# Covering a helical face of a cellobiose-specific IIA component

## The surface to be covered

What does a binder meet on this target, the cellobiose-specific IIA component of a bacterial sugar-uptake system (PTS), from Propionispira? It meets a broad face built mostly of helices, with a short loop at one edge. Greasy side chains fill much of that face, and acidic ones are scattered among them. The binder is a small protein that lays two helices across it. Everything here, structures and outcomes alike, is computed; no assay stands behind any of it.

Target sequence: MTGSEQDLFEILSNAGAAKSEYMKAIQSVKKQNFAEVESLFKTGDEYLLAAHKVHTKMIQEEAGGSEPKISLLLVHVEDQLMGCESIKIMAKEFIHVYAQLQDLKKEQTVILNKIT

Starting binder sequence: NLIKEVKKELAKEIFRAYEGKFSKRAKYFLRLIKRRLRKAKRSGGGSSEEIKKLEKILKAAEKIFKSQLKEEKSLVEEVLN

Predicted complex (target, then binder):
């Protein structure tokens, strides 16, 4: 396995770990548990940063101004990085939505109590 | 149920925004592969093996990106319930 291929697998591993943490955050808020969200995002962000650091290093090591070598593994890595960043965006918005839904539920209960 | 309707509309908005970003990034990367393929074909016939490799990679990339978008759509639909 070349050093370039080792870097691509490392990016893939870290991106997968980051995605897992963001998905755990979504699952937690669905269960009305917001306490873990900050910690899960912090861990996910650390994995995503590690993936980006390796990606930057890989590009710099191939530097002579050239674009990276095109391979099936590179395509997969780029897909997984795009997917991981998108999951982070979705998780942030989903957490916001669930917080607002909890507020609406509370207001609905207060209104019902007042009219009974 | 109002809460369920609000969740559904917000989930649609999230997916639409994501789909646009994903499509732009995916199109950019596919254009990179297509450009490399055209260059190999024009440069006095880059090796037959290089052309075959790039064509295989292009087809795989198109399939992989479509599959990823389908997975993300399924996630949004899961969020609806």
């Amino acid at each position: 396995m070349t050093g370039s291929e080792q870097d691509l697998f490392e990016i893939l591993s870290n991106a997968g770990a980051a995605k897992s943490e963001y998905m755990k955050a979504i699952q937690s808020v669905k269960k009305q548990n917001f306490a873990e969200v900050e910690s899960l995002f912090k861990t996910g962000d650390e994995y995503l940063l590690a993936a980006h650091k390796v990606h930057t290093k890989m590009i710099q090591e191939e530097a002579g101004g050239s674009e990276p070598k095109i391979s099936l593994l590179l395509v997969h890595v780029e897909d997984q990085l795009m997917g991981c960043e998108s999951i982070k965006i979705m998780a942030k918005e989903f957490i916001h939505v669930y917080a607002q839904l909890q507020d609406l539920k509370k207001e609905q209960t207060v209104i019902l109590n007042k009219i009974t | 149920n109002l809460i369920k309707e609000v969740k559904k509309e917000l989930a649609k908005e999230i997916f639409r925004a994501y789909e646009g970003k994903f499509s732009k990034r995916a199109k950019y990367f596919l254009r990179l592969i297509k450009r490399r393929l055209r260059k190999a074909k024009r440069s006095g016939g880059g090796s037959s093996e290089e052309i075959k490799k790039l064509e295989k990679i292009l087809k795989a990339a198109e399939k992989i990106f479509k599959s990823q978008l389908k997975e993300e759509k399924s996630l949004v639909e899961e969020v609806l319930n």

The target's loop runs through E67, P68, K69, I70 and S71. Beyond it come L72, L74 and V75, then a stretch with E78, D79, M82, E85 and M90, and finally F94, V97 and Y98. M23 and I26 lie on a neighbouring helix. The starting binder is the first reference, and each mutant is compared with the reference of the moment.

## Helix 2, from the loop to its far end

Q: Take the binder's R35K, A61K and I64V together. In the reference, R35 only grazes the target's E67, A61 rests against V75, and I64 covers D79. In terms of predicted binding, is this mutant an improvement or a regression?

A: A regression, and a large one; the reference stays. The model settles on no trustworthy placement, so there are no new contacts to read. One suspect is A61K, which puts a long charged side chain where a small nonpolar one faced V75, but the three mutations are not separated.

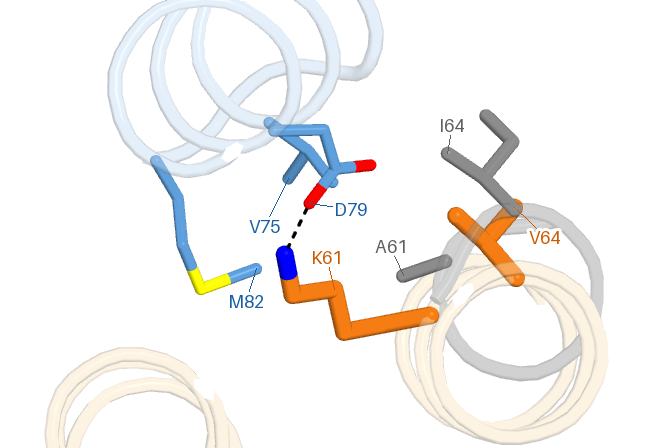
Close-up of A61K and I64V near the target's V75, D79 and M82, with old side chains in gray, new ones in orange and the target's residues in blue. Throughout, dashed lines are the polar contacts of just the one model drawn; the text goes by what most predictions agree on, which may be fewer bonds.

Q: Next, K53R with L75F. K53 has no steady contact with the target, while L75 touches M23. Hey, K53R and L75F: good idea or bad idea for binding?

A: Good idea; predicted affinity rises, and both mutations join the reference. F75 now reaches M23, I26, I87 and F94, and the side chain of R53 hydrogen-bonds to the backbone of I70, despite sitting near the like-charged K69. Elsewhere, E72 gains M90. The larger aromatic ring probably covers more greasy surface, though the pair is tested only together.

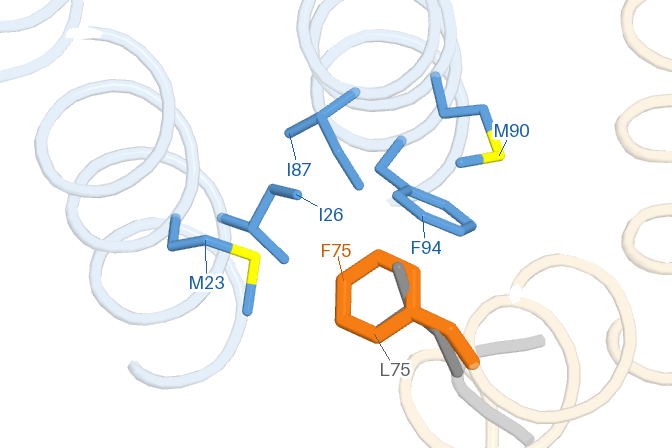
Close-up of L75F beside the target's M23, I26, I87, M90 and F94.

## Across both helices

Q: Now R25K, L32K and Q68H. R25 lies on M82 and forms a salt bridge with E85, L32 makes slight contact with I70, and Q68 touches D79. Is this mutant worth synthesizing if my goal is tighter predicted binding?

A: Yes, likely worth it: predicted binding is better, and all three mutations are carried forward. K25 keeps the contacts of R25, and K32 still only grazes I70. H68 adds a hydrogen bond to D79, which may be what helps, since it is the one new contact among the three.

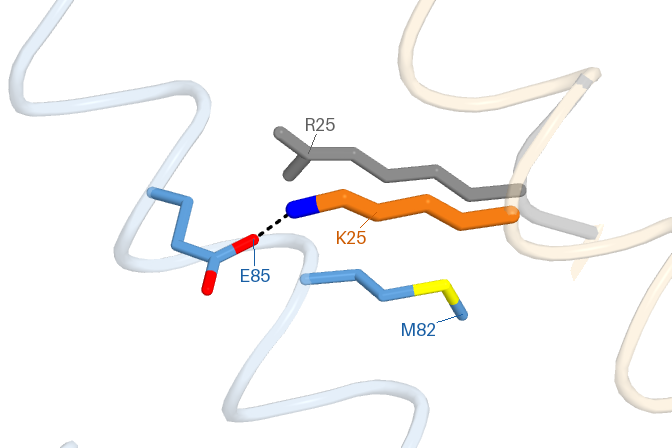
Close-up of R25K beside the target's M82 and E85.

Q: Consider L10I, F65M and E72T. L10 sits against V97, F65 spans V75, D79 and M82, and E72 lies on M90. In terms of predicted binding, improvement or regression over the reference?

A: Neither; the mutant is expected to perform on par, and the reference stays. I10 keeps V97, M65 holds only M82, and T72 just brushes M90. Methionine is still large and nonpolar, which may soften the loss at 65, but the contacts don't fully explain the tie.

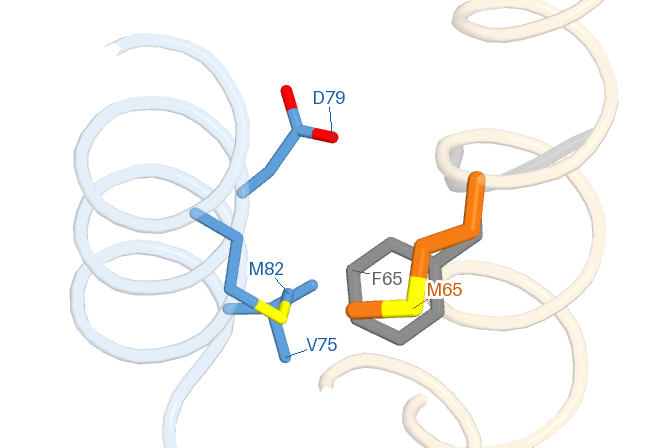
Close-up of F65M near the target's V75, D79 and M82.

Q: Three greasy positions change at once: I14F, F22W and F65I. I14 touches M90, E93 and F94, F22 covers M82, and F65 again spans V75, D79 and M82. Good idea or bad idea for binding?

A: Bad idea; predicted binding drops sharply, and the reference stays. No reliable pose emerges, so the contacts can't say which mutation does the harm. All three residues remain nonpolar, so changes of size and shape are the likelier trouble.

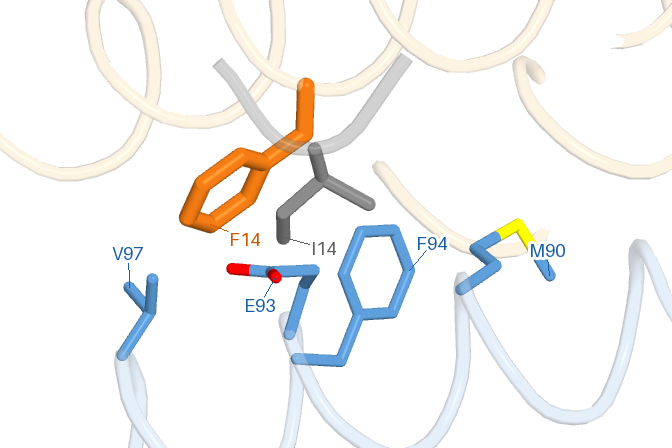
Close-up of I14F near the target's M90, E93, F94 and V97.

Q: What about I3D, F65L and F75G? I3 lightly touches L101, K105 and Q108, F65 spans V75, D79 and M82, and F75 covers M23, I26 and I87. Is the mutant worth synthesizing for tighter predicted binding?

A: No, it is predicted to bind worse, and the reference stays. D3 and G75 have no steady contact, and L65 keeps only D79. V79 also loses I26, K30 and its backbone hydrogen bond to Y98. Glycine has no side chain to cover what F75 covered, a likely part of the cost, though not an isolated one.

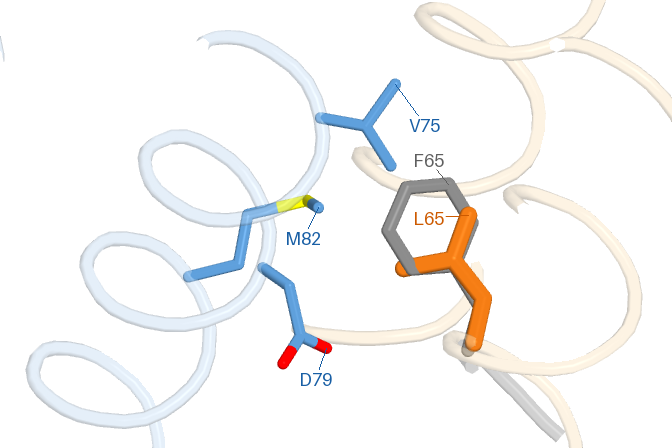
Close-up of F65L near the target's V75, D79 and M82.

## The edge beside the loop

Q: Here come F29V and A60V. F29 rests on L74, V75 and E78, while A60 only grazes L72. In terms of predicted binding, improvement or regression?

A: A regression, so the reference stays. V29 keeps E78 but loses L74 and V75. V60 makes fuller contact with L72, and the binder's K39 gains a salt bridge with E67, yet neither seems to compensate. Valine is smaller than phenylalanine and probably leaves greasy surface uncovered.

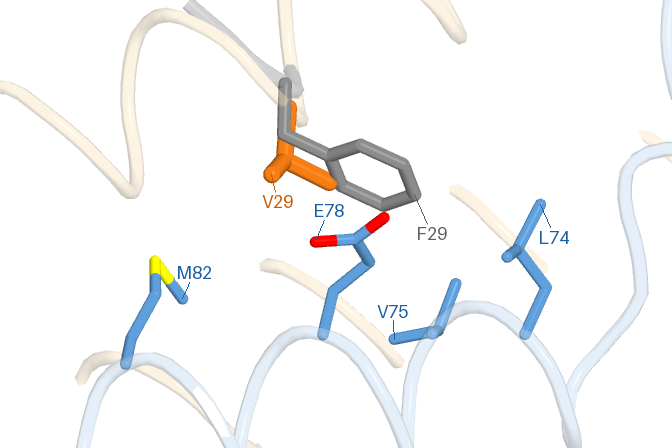
Close-up of F29V near the target's L74, V75, E78 and M82.

Q: Hey, R53W and L54V: good idea or bad idea for binding? In the reference, the side chain of R53 hydrogen-bonds to the backbone of I70, close to K69, and L54 covers I70.

A: Bad idea; the predicted drop is large, and the reference stays. With no dependable pose, new contacts can't be read. Losing arginine's hydrogen bond to the loop may matter, but L54V changes the neighbouring contact at the same time.

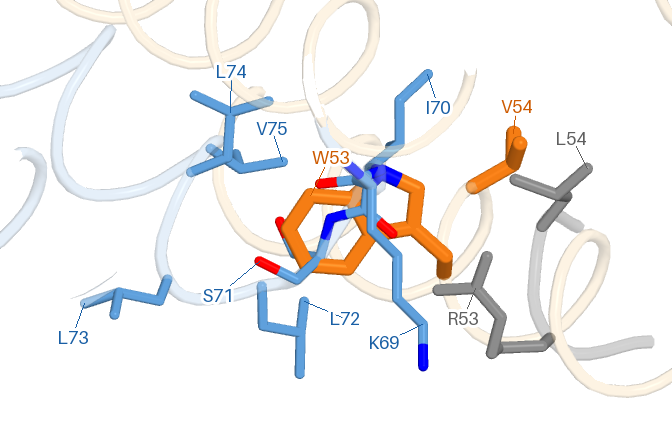
Close-up of R53W and L54V laid onto the earlier design's pose, with the target's loop residues K69, I70 and S71 and the neighbouring L72, L73, L74 and V75.

## The middle of helix 1 and its neighbours

Q: Is a mutant with I14F, I64V and F75L worth synthesizing if my goal is tighter predicted binding? I14 touches M90, E93 and F94, I64 lies on D79, and F75 covers M23, I26 and I87.

A: No, the prediction is weaker binding; the reference stays. F14 loses M90, V64 keeps D79, and L75 holds only M23. Elsewhere, L54 loses I70 and V79 loses K30. Leucine, smaller than phenylalanine and without its ring, likely covers too little at 75, but I14F may contribute as well.

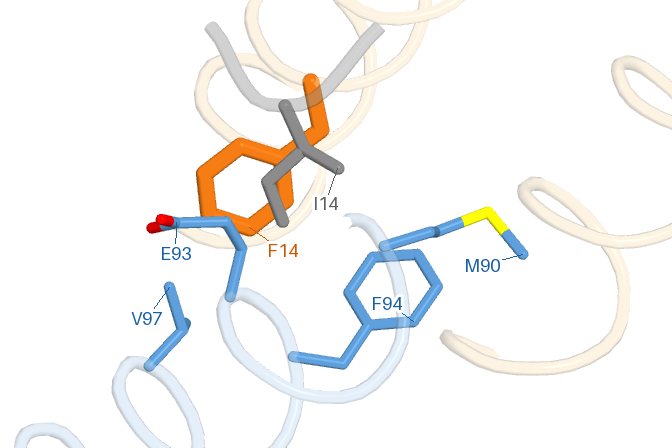
Close-up of I14F near the target's M90, E93, F94 and V97.

Q: One mutation alone: Y18A. The side chain of Y18 hydrogen-bonds to the backbone of I89, and the residue touches I89, M90 and E93. In terms of predicted binding, improvement or regression?

A: An improvement, and a large one; Y18A joins the reference. A18 touches S86 and M90, and the binder's A26 now meets M82. The hydrogen bond is gone, so the contacts alone don't explain the gain. Perhaps the smaller side chain lets the surfaces fit more closely.

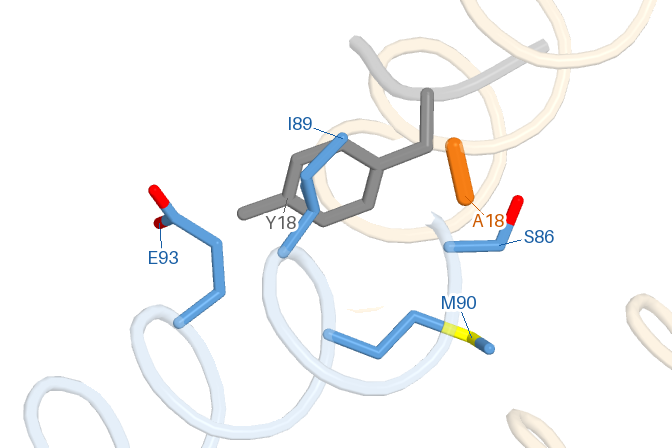
Close-up of Y18A near the target's S86, I89, M90 and E93.

Q: Hey, A17S, K39R and L54M: good idea or bad idea for binding? A17 grazes I89, K39 has no steady contact, and L54 covers I70.

A: Neither, really. Predicted binding holds steady, and the reference stays. S17 grazes I89 and E93, M54 keeps I70, and R39 forms a salt bridge with E67. That added salt bridge brings no visible gain, perhaps because charged groups give up water to pair.

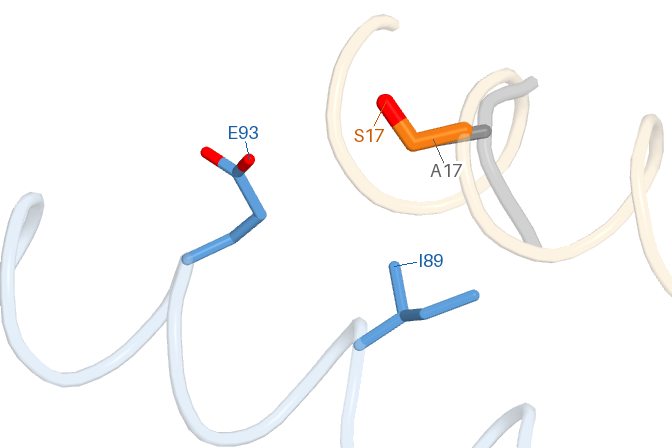
Close-up of A17S near the target's I89 and E93.

Q: Is I51T worth synthesizing if my goal is tighter predicted binding? I51 has no steady contact with the target.

A: Probably not; predicted binding looks unchanged, and the reference stays. T51 has no steady contact either, so a polar side chain here likely has little to disturb.

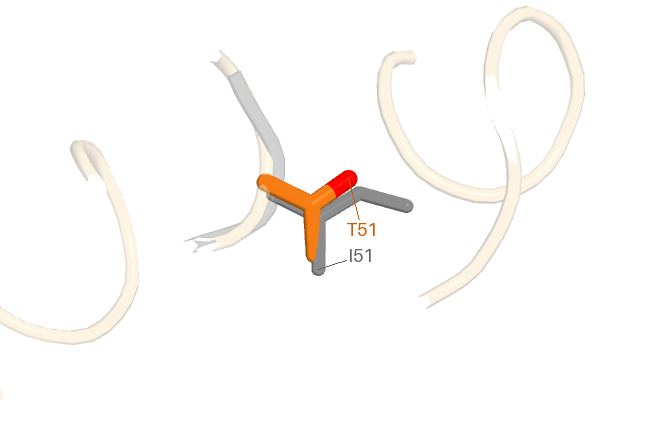
Close-up of I51T, with no target residue close enough to be drawn.

Q: Another single mutation, I33D. I33 rests on I70. In terms of predicted binding, improvement or regression?

A: A large regression, and the reference stays. D33 sits near the like-charged E78. F29 trades L74 and V75 for H55 and M82, and V79 loses I26. Swapping a greasy side chain for a negative charge beside another negative charge is the likely reason.

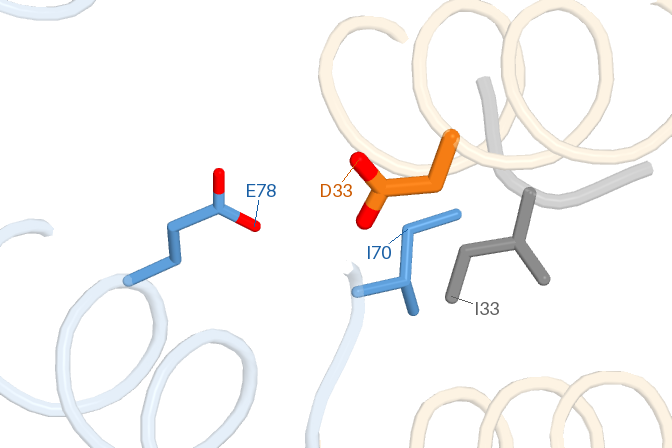
Close-up of I33D near the target's I70 and E78.

## The outer ends of the helices

Q: Now K7H, F65I and V79I. K7 lies along L101, and F65 spans V75, D79 and M82. V79 touches I26, K30, F94 and Y98, and its backbone hydrogen-bonds to Y98. Good idea or bad idea for binding?

A: Bad idea; predicted binding drops, and the reference stays. H7 and I65 lose steady contact. I79 keeps I26 and F94, with backbone hydrogen bonds to K30 and Y98, so the trouble more likely lies at 7, at 65 or at both.

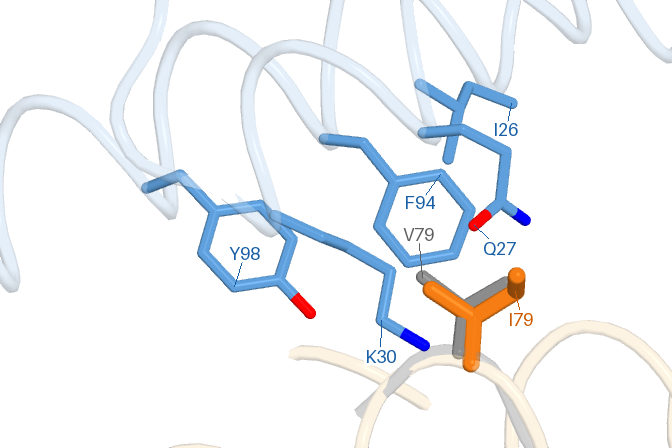
Close-up of V79I near the target's I26, Q27, K30, F94 and Y98.

Q: Is a mutant with Y28R, K32R and A60I worth synthesizing for tighter predicted binding? Y28 has no steady contact, K32 now forms a salt bridge with E62, and A60 grazes L72.

A: Probably not; predicted binding looks unchanged, and the reference stays. R28 still finds no partner, R32 pairs with both E62 and E78, and I60 meets L72 more fully. Arginine keeps lysine's positive charge, which fits a tie at 32.

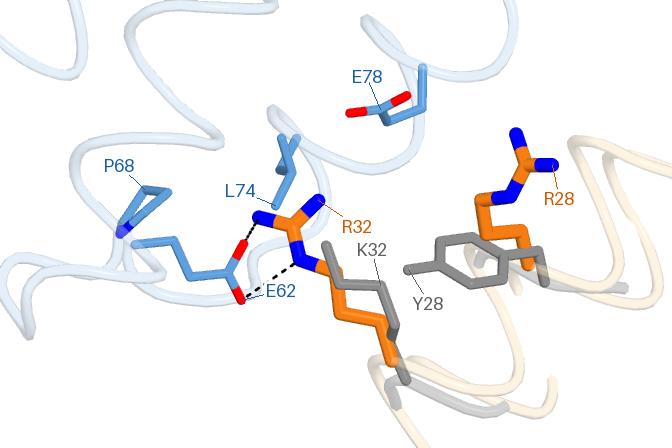
Close-up of K32R and Y28R near the target's E62, P68, L74 and E78.

Q: I3L stands alone. I3 only brushes L101 and Q108. In terms of predicted binding, improvement or regression?

A: Neither; it is expected to perform on par, and the reference stays. L3 has no steady contact, but I3 had little to lose.

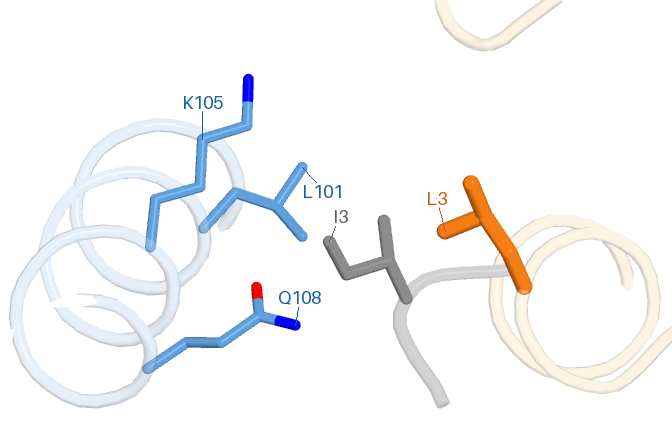
Close-up of I3L near the target's L101, K105 and Q108.

## The acidic and greasy faces of helix 1

Q: Three tyrosines arrive together: I14Y, F22Y and K25Y. I14 touches M90, E93 and F94, F22 covers M82 and G83, and K25 lies on M82 and E85, with a salt bridge to E85. Good idea or bad idea for binding?

A: Bad idea; the predicted drop is large, and the reference stays. Y14 keeps only E93. Y22 holds its contacts and adds a hydrogen bond to D79, while Y25 hydrogen-bonds to E78 and touches M82. Elsewhere, I64 gains H76 and H68 gains G83, but A26 and F65 lose M82, and L80 loses Y98. Neutral tyrosine can't replace lysine's salt bridge, a probable part of the cost.

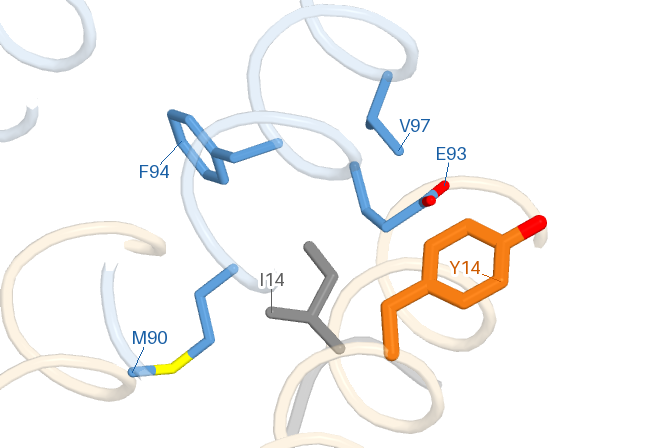
Close-up of I14Y near the target's M90, E93, F94 and V97.

Q: Is a mutant with F29E and R36F worth synthesizing if my goal is tighter predicted binding? F29 rests on L74, V75 and E78. R36 touches I70, and its side chain hydrogen-bonds to the backbone of P68.

A: No, binding is predicted to be much worse, and the reference stays. No firm pose is found. Glutamate would bring negative charge towards E78 and greasy neighbours, a likely problem, but R36F is not tested apart from it.

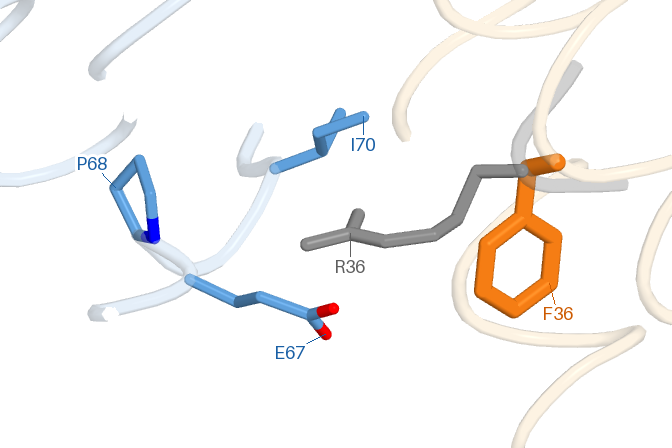
Close-up of R36F laid onto the earlier design's pose, near the target's E67, P68 and I70.

Q: On the same helix, consider K21D and K32R, joined by V76I on helix 2. K21 touches I89, K32 pairs with E62, and V76 covers M90 and F94. In terms of predicted binding, improvement or regression?

A: Neither; the mutant is predicted to perform on par, and the reference stays. D21 keeps I89 despite the nearby like charge of E85, R32 pairs with E78 instead of E62, and I76 keeps both contacts. The binder's V6 also gains L104. Two of the three swaps preserve charge or greasiness, which may be why little changes.

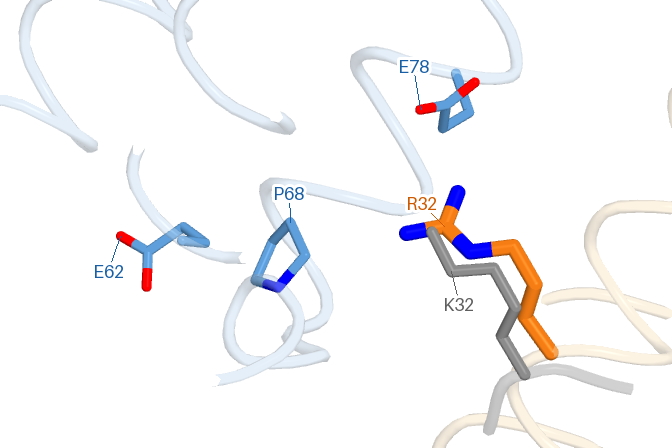
Close-up of K32R near the target's E62, P68 and E78.

## What this target wants from a binder

The best design overall is the reference that Y18A completes. It carries K53R, L75F, R25K, L32K, Q68H and Y18A, and its predicted binding is far better than the start's.

Final binder sequence: NLIKEVKKELAKEIFRAAEGKFSKKAKYFLRKIKRRLRKAKRSGGGSSEEIKRLEKILKAAEKIFKSHLKEEKSFVEEVLN

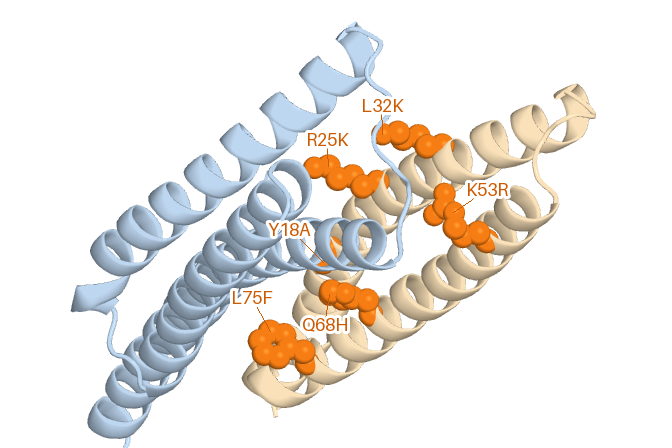
The whole final complex, with the target in pale blue, the binder in pale orange and the side chains that differ from the start as orange spheres.

What do the predictions favor? The clearest lessons come from single mutations: a small alanine at 18, near S86 and M90, and a greasy residue at 33, against I70, where aspartate costs dearly.

Other lessons come from mutations made together, so they are held more loosely. Phenylalanine looks best at 75, over M23, I26 and I87, and at 29, over L74 and V75. Position 14 seems to prefer isoleucine to an aromatic residue. Position 65 wants a large nonpolar side chain: methionine is tolerated, while isoleucine and leucine appear only in mutants predicted to be weaker.

Around the acidic residues, positive charge suits 25, facing E85, and 32, facing E62 and E78, where lysine and arginine look interchangeable. Histidine at 68 can hydrogen-bond to D79. At the loop, arginines at 53 and 36 reach backbone, and 54 accepts leucine or methionine over I70.

What is best avoided? Negative charge near E78, and probably lysine at 61 against V75. Positions 51 and 3 look more forgiving, at least for the single swaps tried there.